The surface this binder covers, on an archaeal SprT-like domain-containing protein, is part helix and part loop, with aromatic side chains lying among many lysines. The binder is a helical miniprotein of 93 residues.

The target's sequence is MRDNNWLESTFETIYEKLIPEIERENEITIRFGKFWKNKFGQISLQKDGSSQILINSFFRNKEIPEYIIHTTIAHELIHYMHGFQSPREQQFRYPHQGNIVNKELKKRGFGQLLELEKNWVRTIWWPTHKSLSSQRKSHMLFTD

The starting binder's sequence is QLPPEIEELFMKIYEEEGNLDYALIDVLNELGENISDEEVLALVKLMFDDDFAKEIRKYFSVDEIREVLLDYAEQGGKEDLEDLFRAKLKEKQ

Every structure and binding outcome here is computed, and none is measured. Each design mutates the incumbent, the best binder so far, and is compared with it.

In the binder's first helix, F10 rests against target W126. Does F10D show enhanced affinity over the incumbent? No, predicted affinity is diminished. The design has no reliable bound position, probably because a carboxylate is costly to bury beside a tryptophan ring.

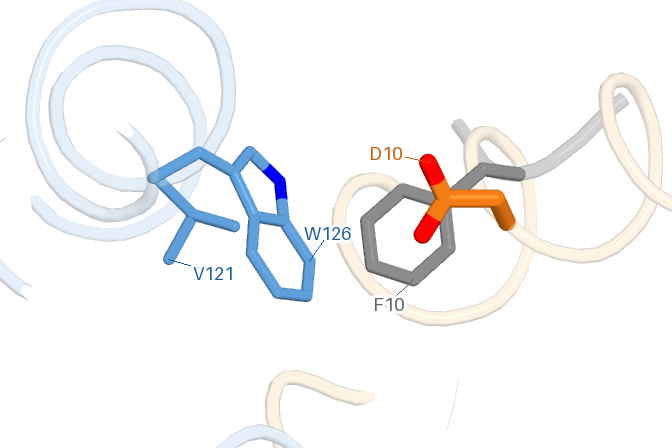
F10D with target V121 and W126, the old side chain in gray, the new one in orange and target residues in blue. Only one of the repeated predictions is pictured each time, with dashes for its possible hydrogen bonds; the text goes by what most predictions agree on, which may be fewer bonds.

In which direction does F10L, replacing that same ring against target W126, push binding? Nowhere much; the prediction stays put and the incumbent remains. Leucine makes no lasting target contact, and binder L20 leaves target F40. Hydrophobic character may matter more here than the ring itself.

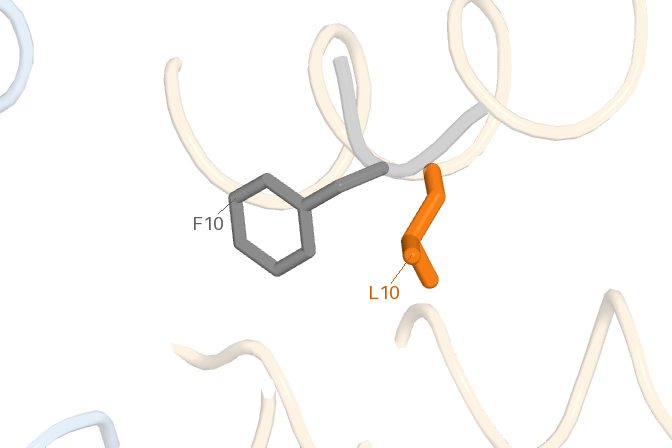
F10L, with the old binder laid onto the new pose and no target residue close enough to draw.

Binder E17 grazes target H75 and H96, M47 lies against target N38, and the F48 backbone hydrogen-bonds to target K37. Would E17S, M47W and F48D together hurt the grip? Yes, they are predicted to weaken it. No dependable complex emerges, and the blame cannot be assigned to one mutation.

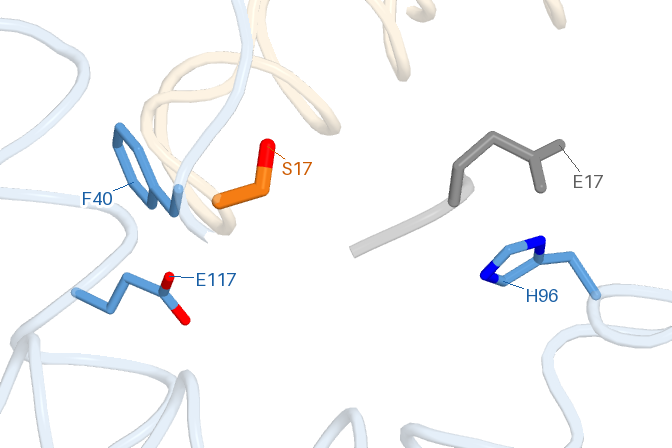
E17S laid onto the earlier pose, with target F40, H96 and E117.

Take M47 alone, in the binder's third helix against target N38. Does M47Q disrupt association? No, predicted association is strongly promoted, and this design becomes the incumbent. Glutamine only brushes target K37 and N38, while target K34 gains a salt bridge with binder D80 and a like-charged neighbor in binder R86. An amide plausibly suits this polar loop better than methionine, though such light contact hardly explains so large a gain.

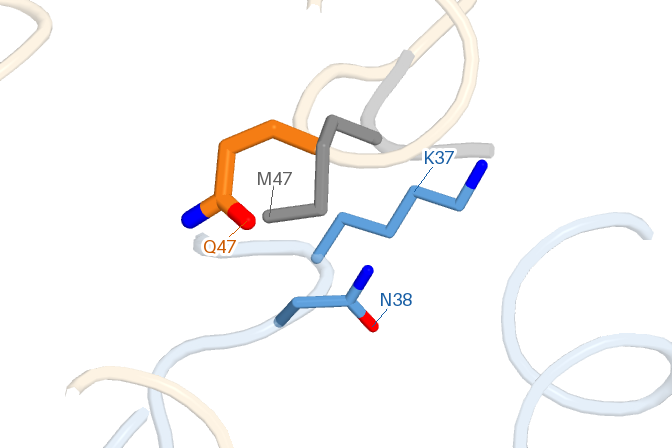
M47Q with target K37 and N38.

Now the binder's E17 backbone bonds to target N102, L20 nestles against target N38, F40 and V121, and A87 has no regular partner. Is a design with E17N, L20F and A87K worse at binding? Yes, it is predicted to be far worse. N17 makes only glancing contacts. F20 reaches target W126, but binder E7 and F10 lose that residue, and binder Y14 loses target K118. The bigger ring may crowd its neighbors, although its effect is not isolated.

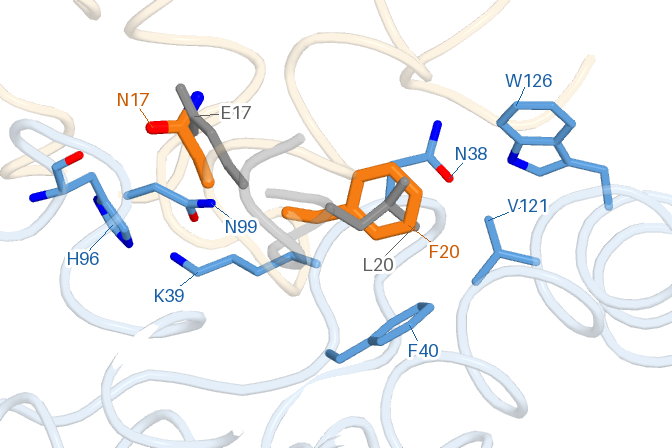
L20F and E17N with target N38, K39, F40, H96, N99, V121 and W126.

Y14, in the binder's first helix, hydrogen-bonds to target E117 and lies against target K118 and V121. Does binding rise after Y14I? No, predicted binding falls steeply. Isoleucine keeps none of these contacts, and new ones from binder D21 and Y22 do not compensate. It probably lacks both the reach of the ring and the hydroxyl that the glutamate accepts a bond from.

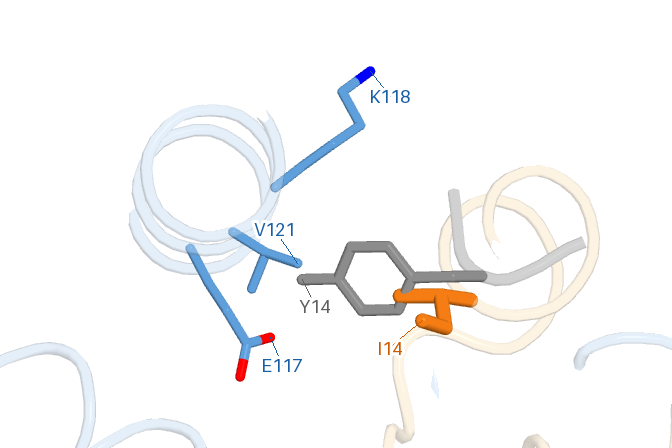
Y14I with target E117, K118 and V121.

The binder's K45, in the third helix, bonds through its backbone to target K37. Does K45D enhance affinity? No, computed affinity is diminished. The backbone bond survives, but binder E7 loses target W126 and binder D80 loses its salt bridge to target K34. Aspartate is a poor helix former, so the harm may be indirect.

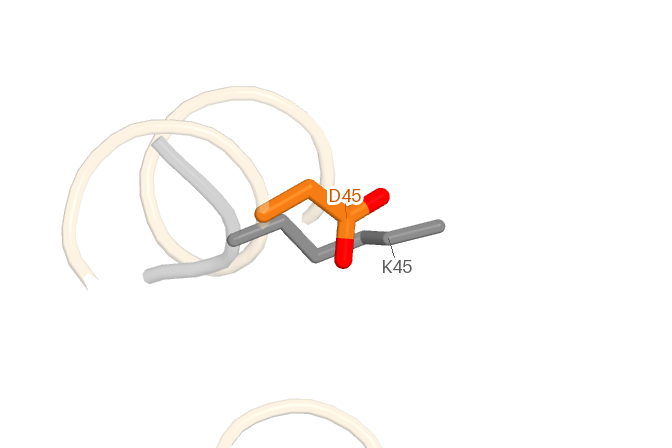
K45D, with no target residue close enough to draw.

K54, in the binder's fourth helix, has no lasting hold on the target. In which direction does K54E push binding? Downward, in the prediction. Glutamate finds no partner either, and binder R86 merely moves away from target K34. The contacts do not explain the loss, but added acid is evidently no automatic benefit against a lysine-rich surface.

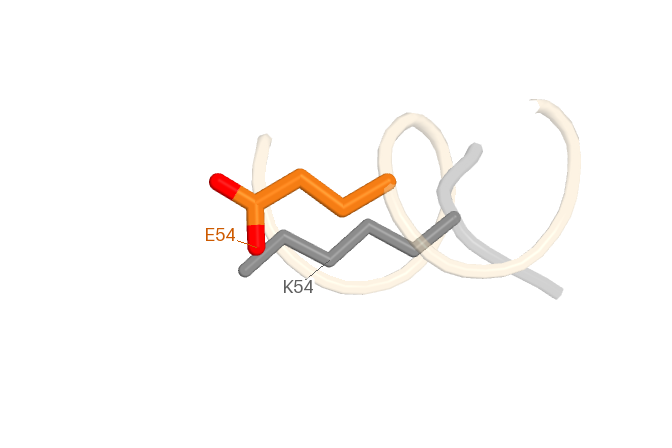
K54E, with no target residue within drawing range.

Binder N29, L84 and A87 all lack regular target partners. Would N29K, L84A and A87K hurt the grip? No, binding is expected to hold about steady, and the incumbent stays. The new residues also go unpartnered. Changes elsewhere may cancel, as binder D50 gains a salt bridge to target K130 while binder D51 loses one to target K137.

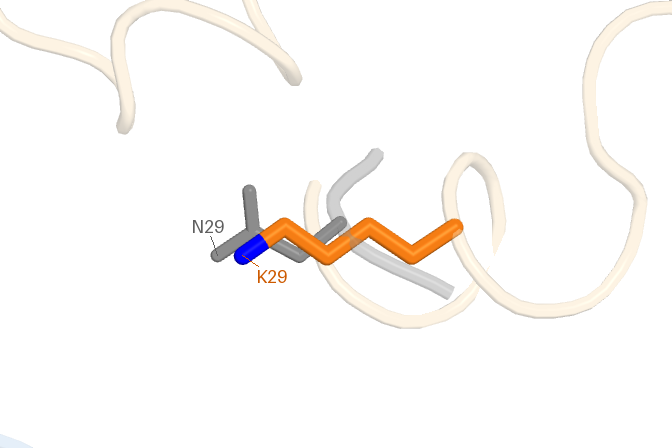
N29K, with no target residue near enough to show.

In the binder's sixth helix, D83 forms a salt bridge with target K34. Does D83R disrupt association? Yes, modelled association is disrupted. Arginine sets a positive charge beside the lysine, and binder D80 loses its bonds to target K34 and W36. Trading attraction for repulsion probably loosens this edge of the interface.

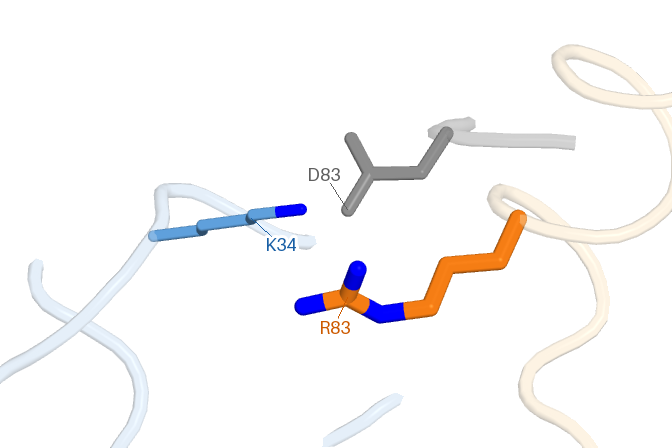
D83R with target K34.

Binder E7 leans on target W126, Y14 engages target E117, K118 and V121, and Q47 skims target K37 and N38. Is a design with E7Y, Y14R and Q47S worse at binding? Yes, far worse by prediction, and it finds no trustworthy placement. Losing the tyrosine is a plausible cause, given Y14I, but the other mutations may contribute.

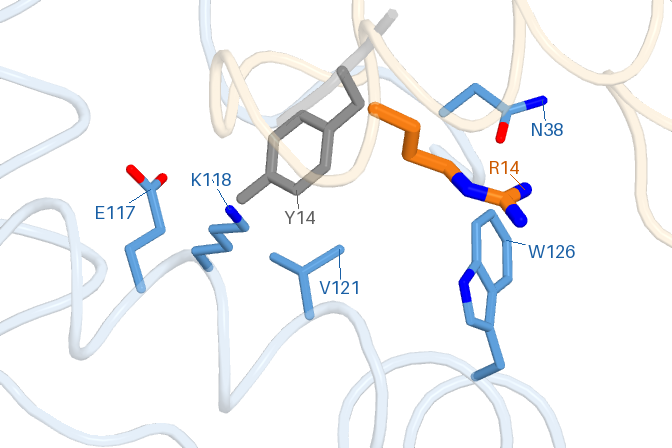
Y14R with target N38, E117, K118, V121 and W126.

L46, in the binder's third helix, touches target W126 and makes backbone bonds to target K37 and N38. Does binding rise after L46M? No, it is predicted to fall. Methionine keeps the backbone bonds but loses the tryptophan, as do binder E7 and F10. Branched leucine may brace this cluster better than a flexible chain can.

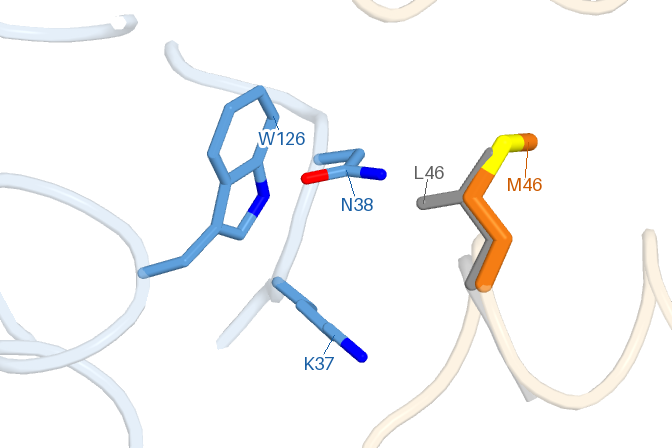
L46M with target K37, N38 and W126.

In the incumbent, F10 meets both N38 and W126 of the target. Does F10W enhance affinity? No, modelled affinity is diminished. The new ring touches only target W126, and binder D80 loses its hydrogen bond to target W36. With leucine tolerated earlier and aspartate not, this position seems to prefer a hydrophobic side chain of moderate size.

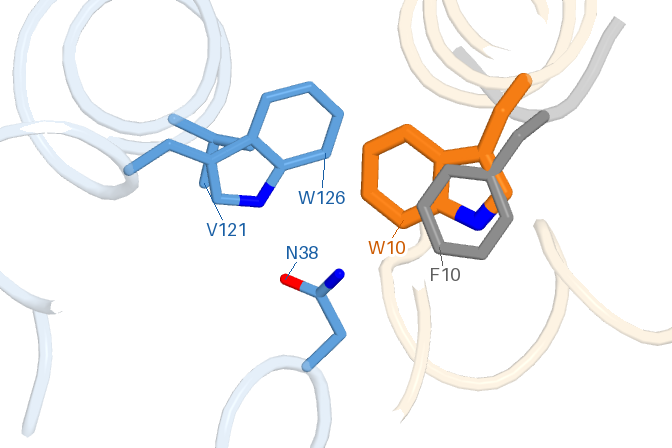
F10W with target N38, V121 and W126.

D26 and N29 in the binder's second helix, and A87 in its sixth, make no persistent target contact. In which direction do D26Y, N29K and A87K push binding? Upward, by a large predicted margin, and all three join Q47 in the new incumbent. None settles against the target, yet the first helix changes partners. Its E15 backbone bonds to target N102 and its E17 engages target H96 and the Q97 backbone, while some contacts with target K118, V121 and W126 lapse. The effect is probably indirect. D26Y is a tempting explanation, since the two lysines brought no gain earlier, but L84A accompanied them then and could have masked a benefit.

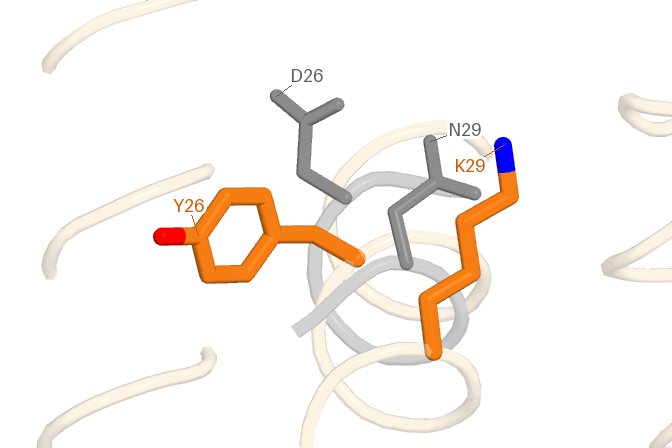
D26Y and N29K, with no target residue close enough to draw.

Besides its backbone bond to target N102, binder E15 lies against target K118 and forms a salt bridge with target R122. Would E15K hurt the grip? Yes, it is predicted to weaken binding severely. K15 makes a backbone bond to target K118 but brings positive charge near the arginine, and binder E16 and E17 lose bonds to target N102 and Q97, respectively. Repulsion likely unsettles this end of the helix.

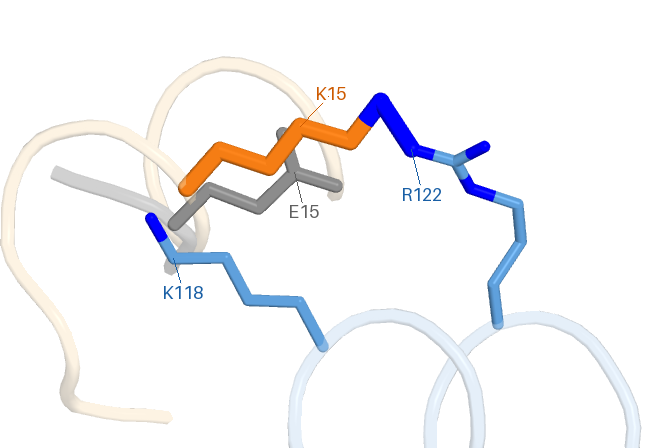
E15K with target K118 and R122.

D21, in the binder's second helix, pairs its charge with target K39. Does D21S disrupt association? No, predicted association is essentially unaffected, and the incumbent stands. Serine hydrogen-bonds to the backbone of target N38, while binder Q47 loses its bond to that residue. The new bond may make up for the salt bridge.

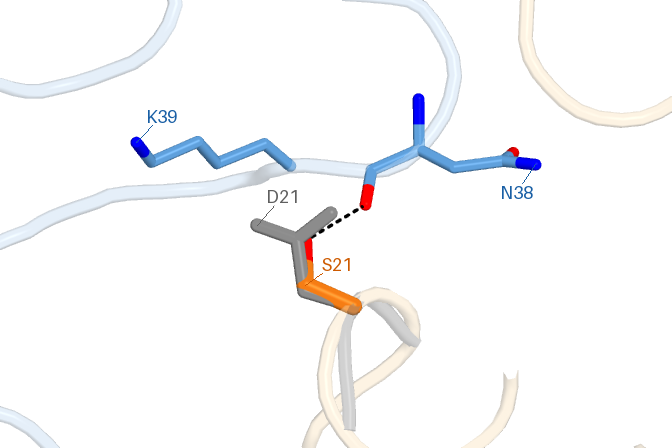
D21S with target N38 and K39.

Binder L20 sits against target N38, F40 and W126. In the binder's loops, D49 grazes target K37, H129 and S133, and D80 brushes target W36. Is a design with L20Q, D49Y and D80E worse at binding? Yes, the prediction is far worse, and the pose shifts. Q20 loses the tryptophan, Y49 spreads across target residues including W36, F58 and Q135, and E80 forms a salt bridge with target K39. Binder Y14 loses its bond to target E117. The fresh contacts seem not to repay the displaced ones, though no single mutation can be blamed.

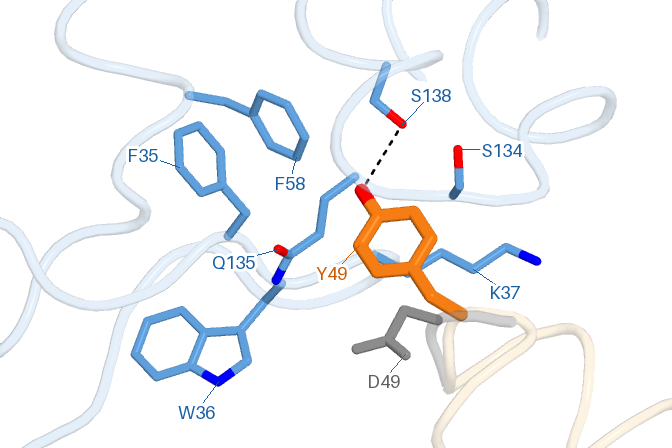
D49Y, with the old binder laid onto the new pose, among target F35, W36, K37, F58, S134, Q135 and S138.

Binder F10 touches target W126, Y14 holds target E117 and V121, and the L46 backbone bonds to target K37 and N38. Does binding rise after F10Y, Y14I and L46S? No, computed binding falls sharply. Y10 has no firm partner, I14 keeps only target V121, and S46 keeps only target N38. Y14I was very costly on an earlier incumbent and may account for much of this.

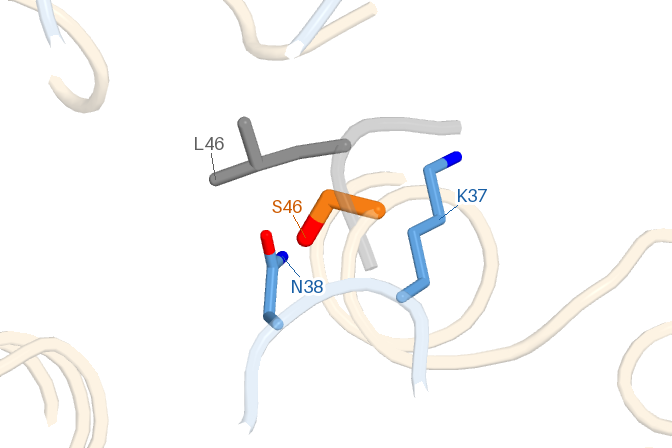
L46S with target K37 and N38.

D51, in the binder's fourth helix, only just reaches target K137. Does D51E enhance affinity? No, predicted affinity is comparable, so the mutation is not kept. The longer side chain lies against the lysine and forms a salt bridge, but such a pair may gain little over contact with water.

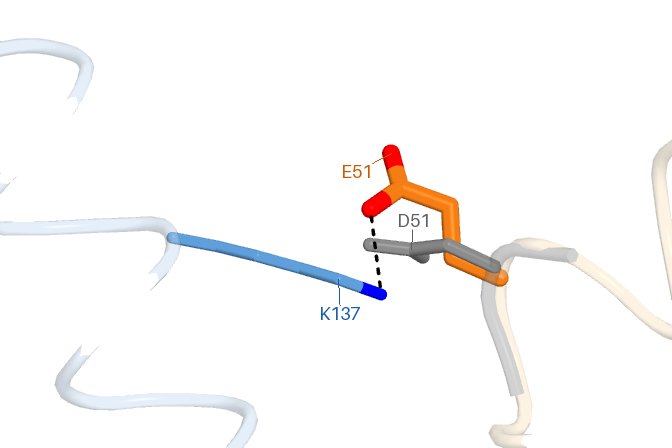
D51E with target K137.

The best design overall carries D26Y, N29K, M47Q and A87K. It is predicted to bind far better than the starting binder, with a confidently modelled interface.

Its sequence is QLPPEIEELFMKIYEEEGNLDYALIYVLKELGENISDEEVLALVKLQFDDDFAKEIRKYFSVDEIREVLLDYAEQGGKEDLEDLFRKKLKEKQ

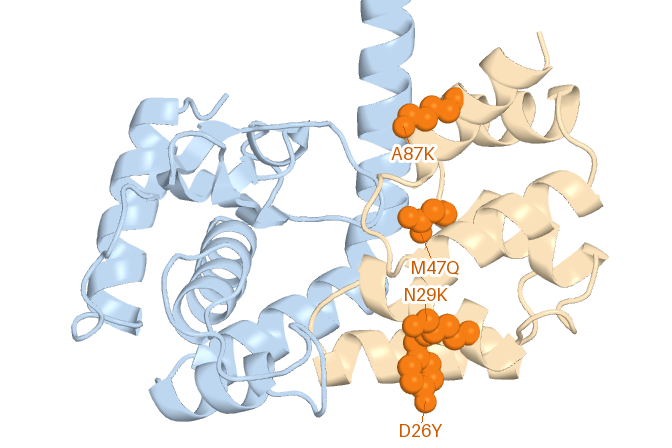
The final complex, with the target pale blue, the binder pale orange and the side chains that differ from the start as orange spheres.

What, then, does this target want? Around its F40, V121 and W126, the predictions favor hydrophobic side chains of the right size: phenylalanine or leucine at binder position 10, leucine at 46 and, on less direct evidence, leucine at 20. They favor tyrosine at 14 to reach target E117, and acids at 15 and 83 facing target R122 and K34. The target's K37 and N38 are held by the backbone of binder residues 45, 46 and 48, with glutamine preferred to methionine at 47, while binder E17 bonds to the target backbone from Q97 to N99. Binder Y26, K29 and K87 are favored as a set, despite having no firm target contact themselves.

The predictions disfavor positive charge at binder positions 15 and 83, aspartate or tryptophan at 10, the loss of tyrosine at 14, and acids at 45 or 54, where they find no charged partner on the target.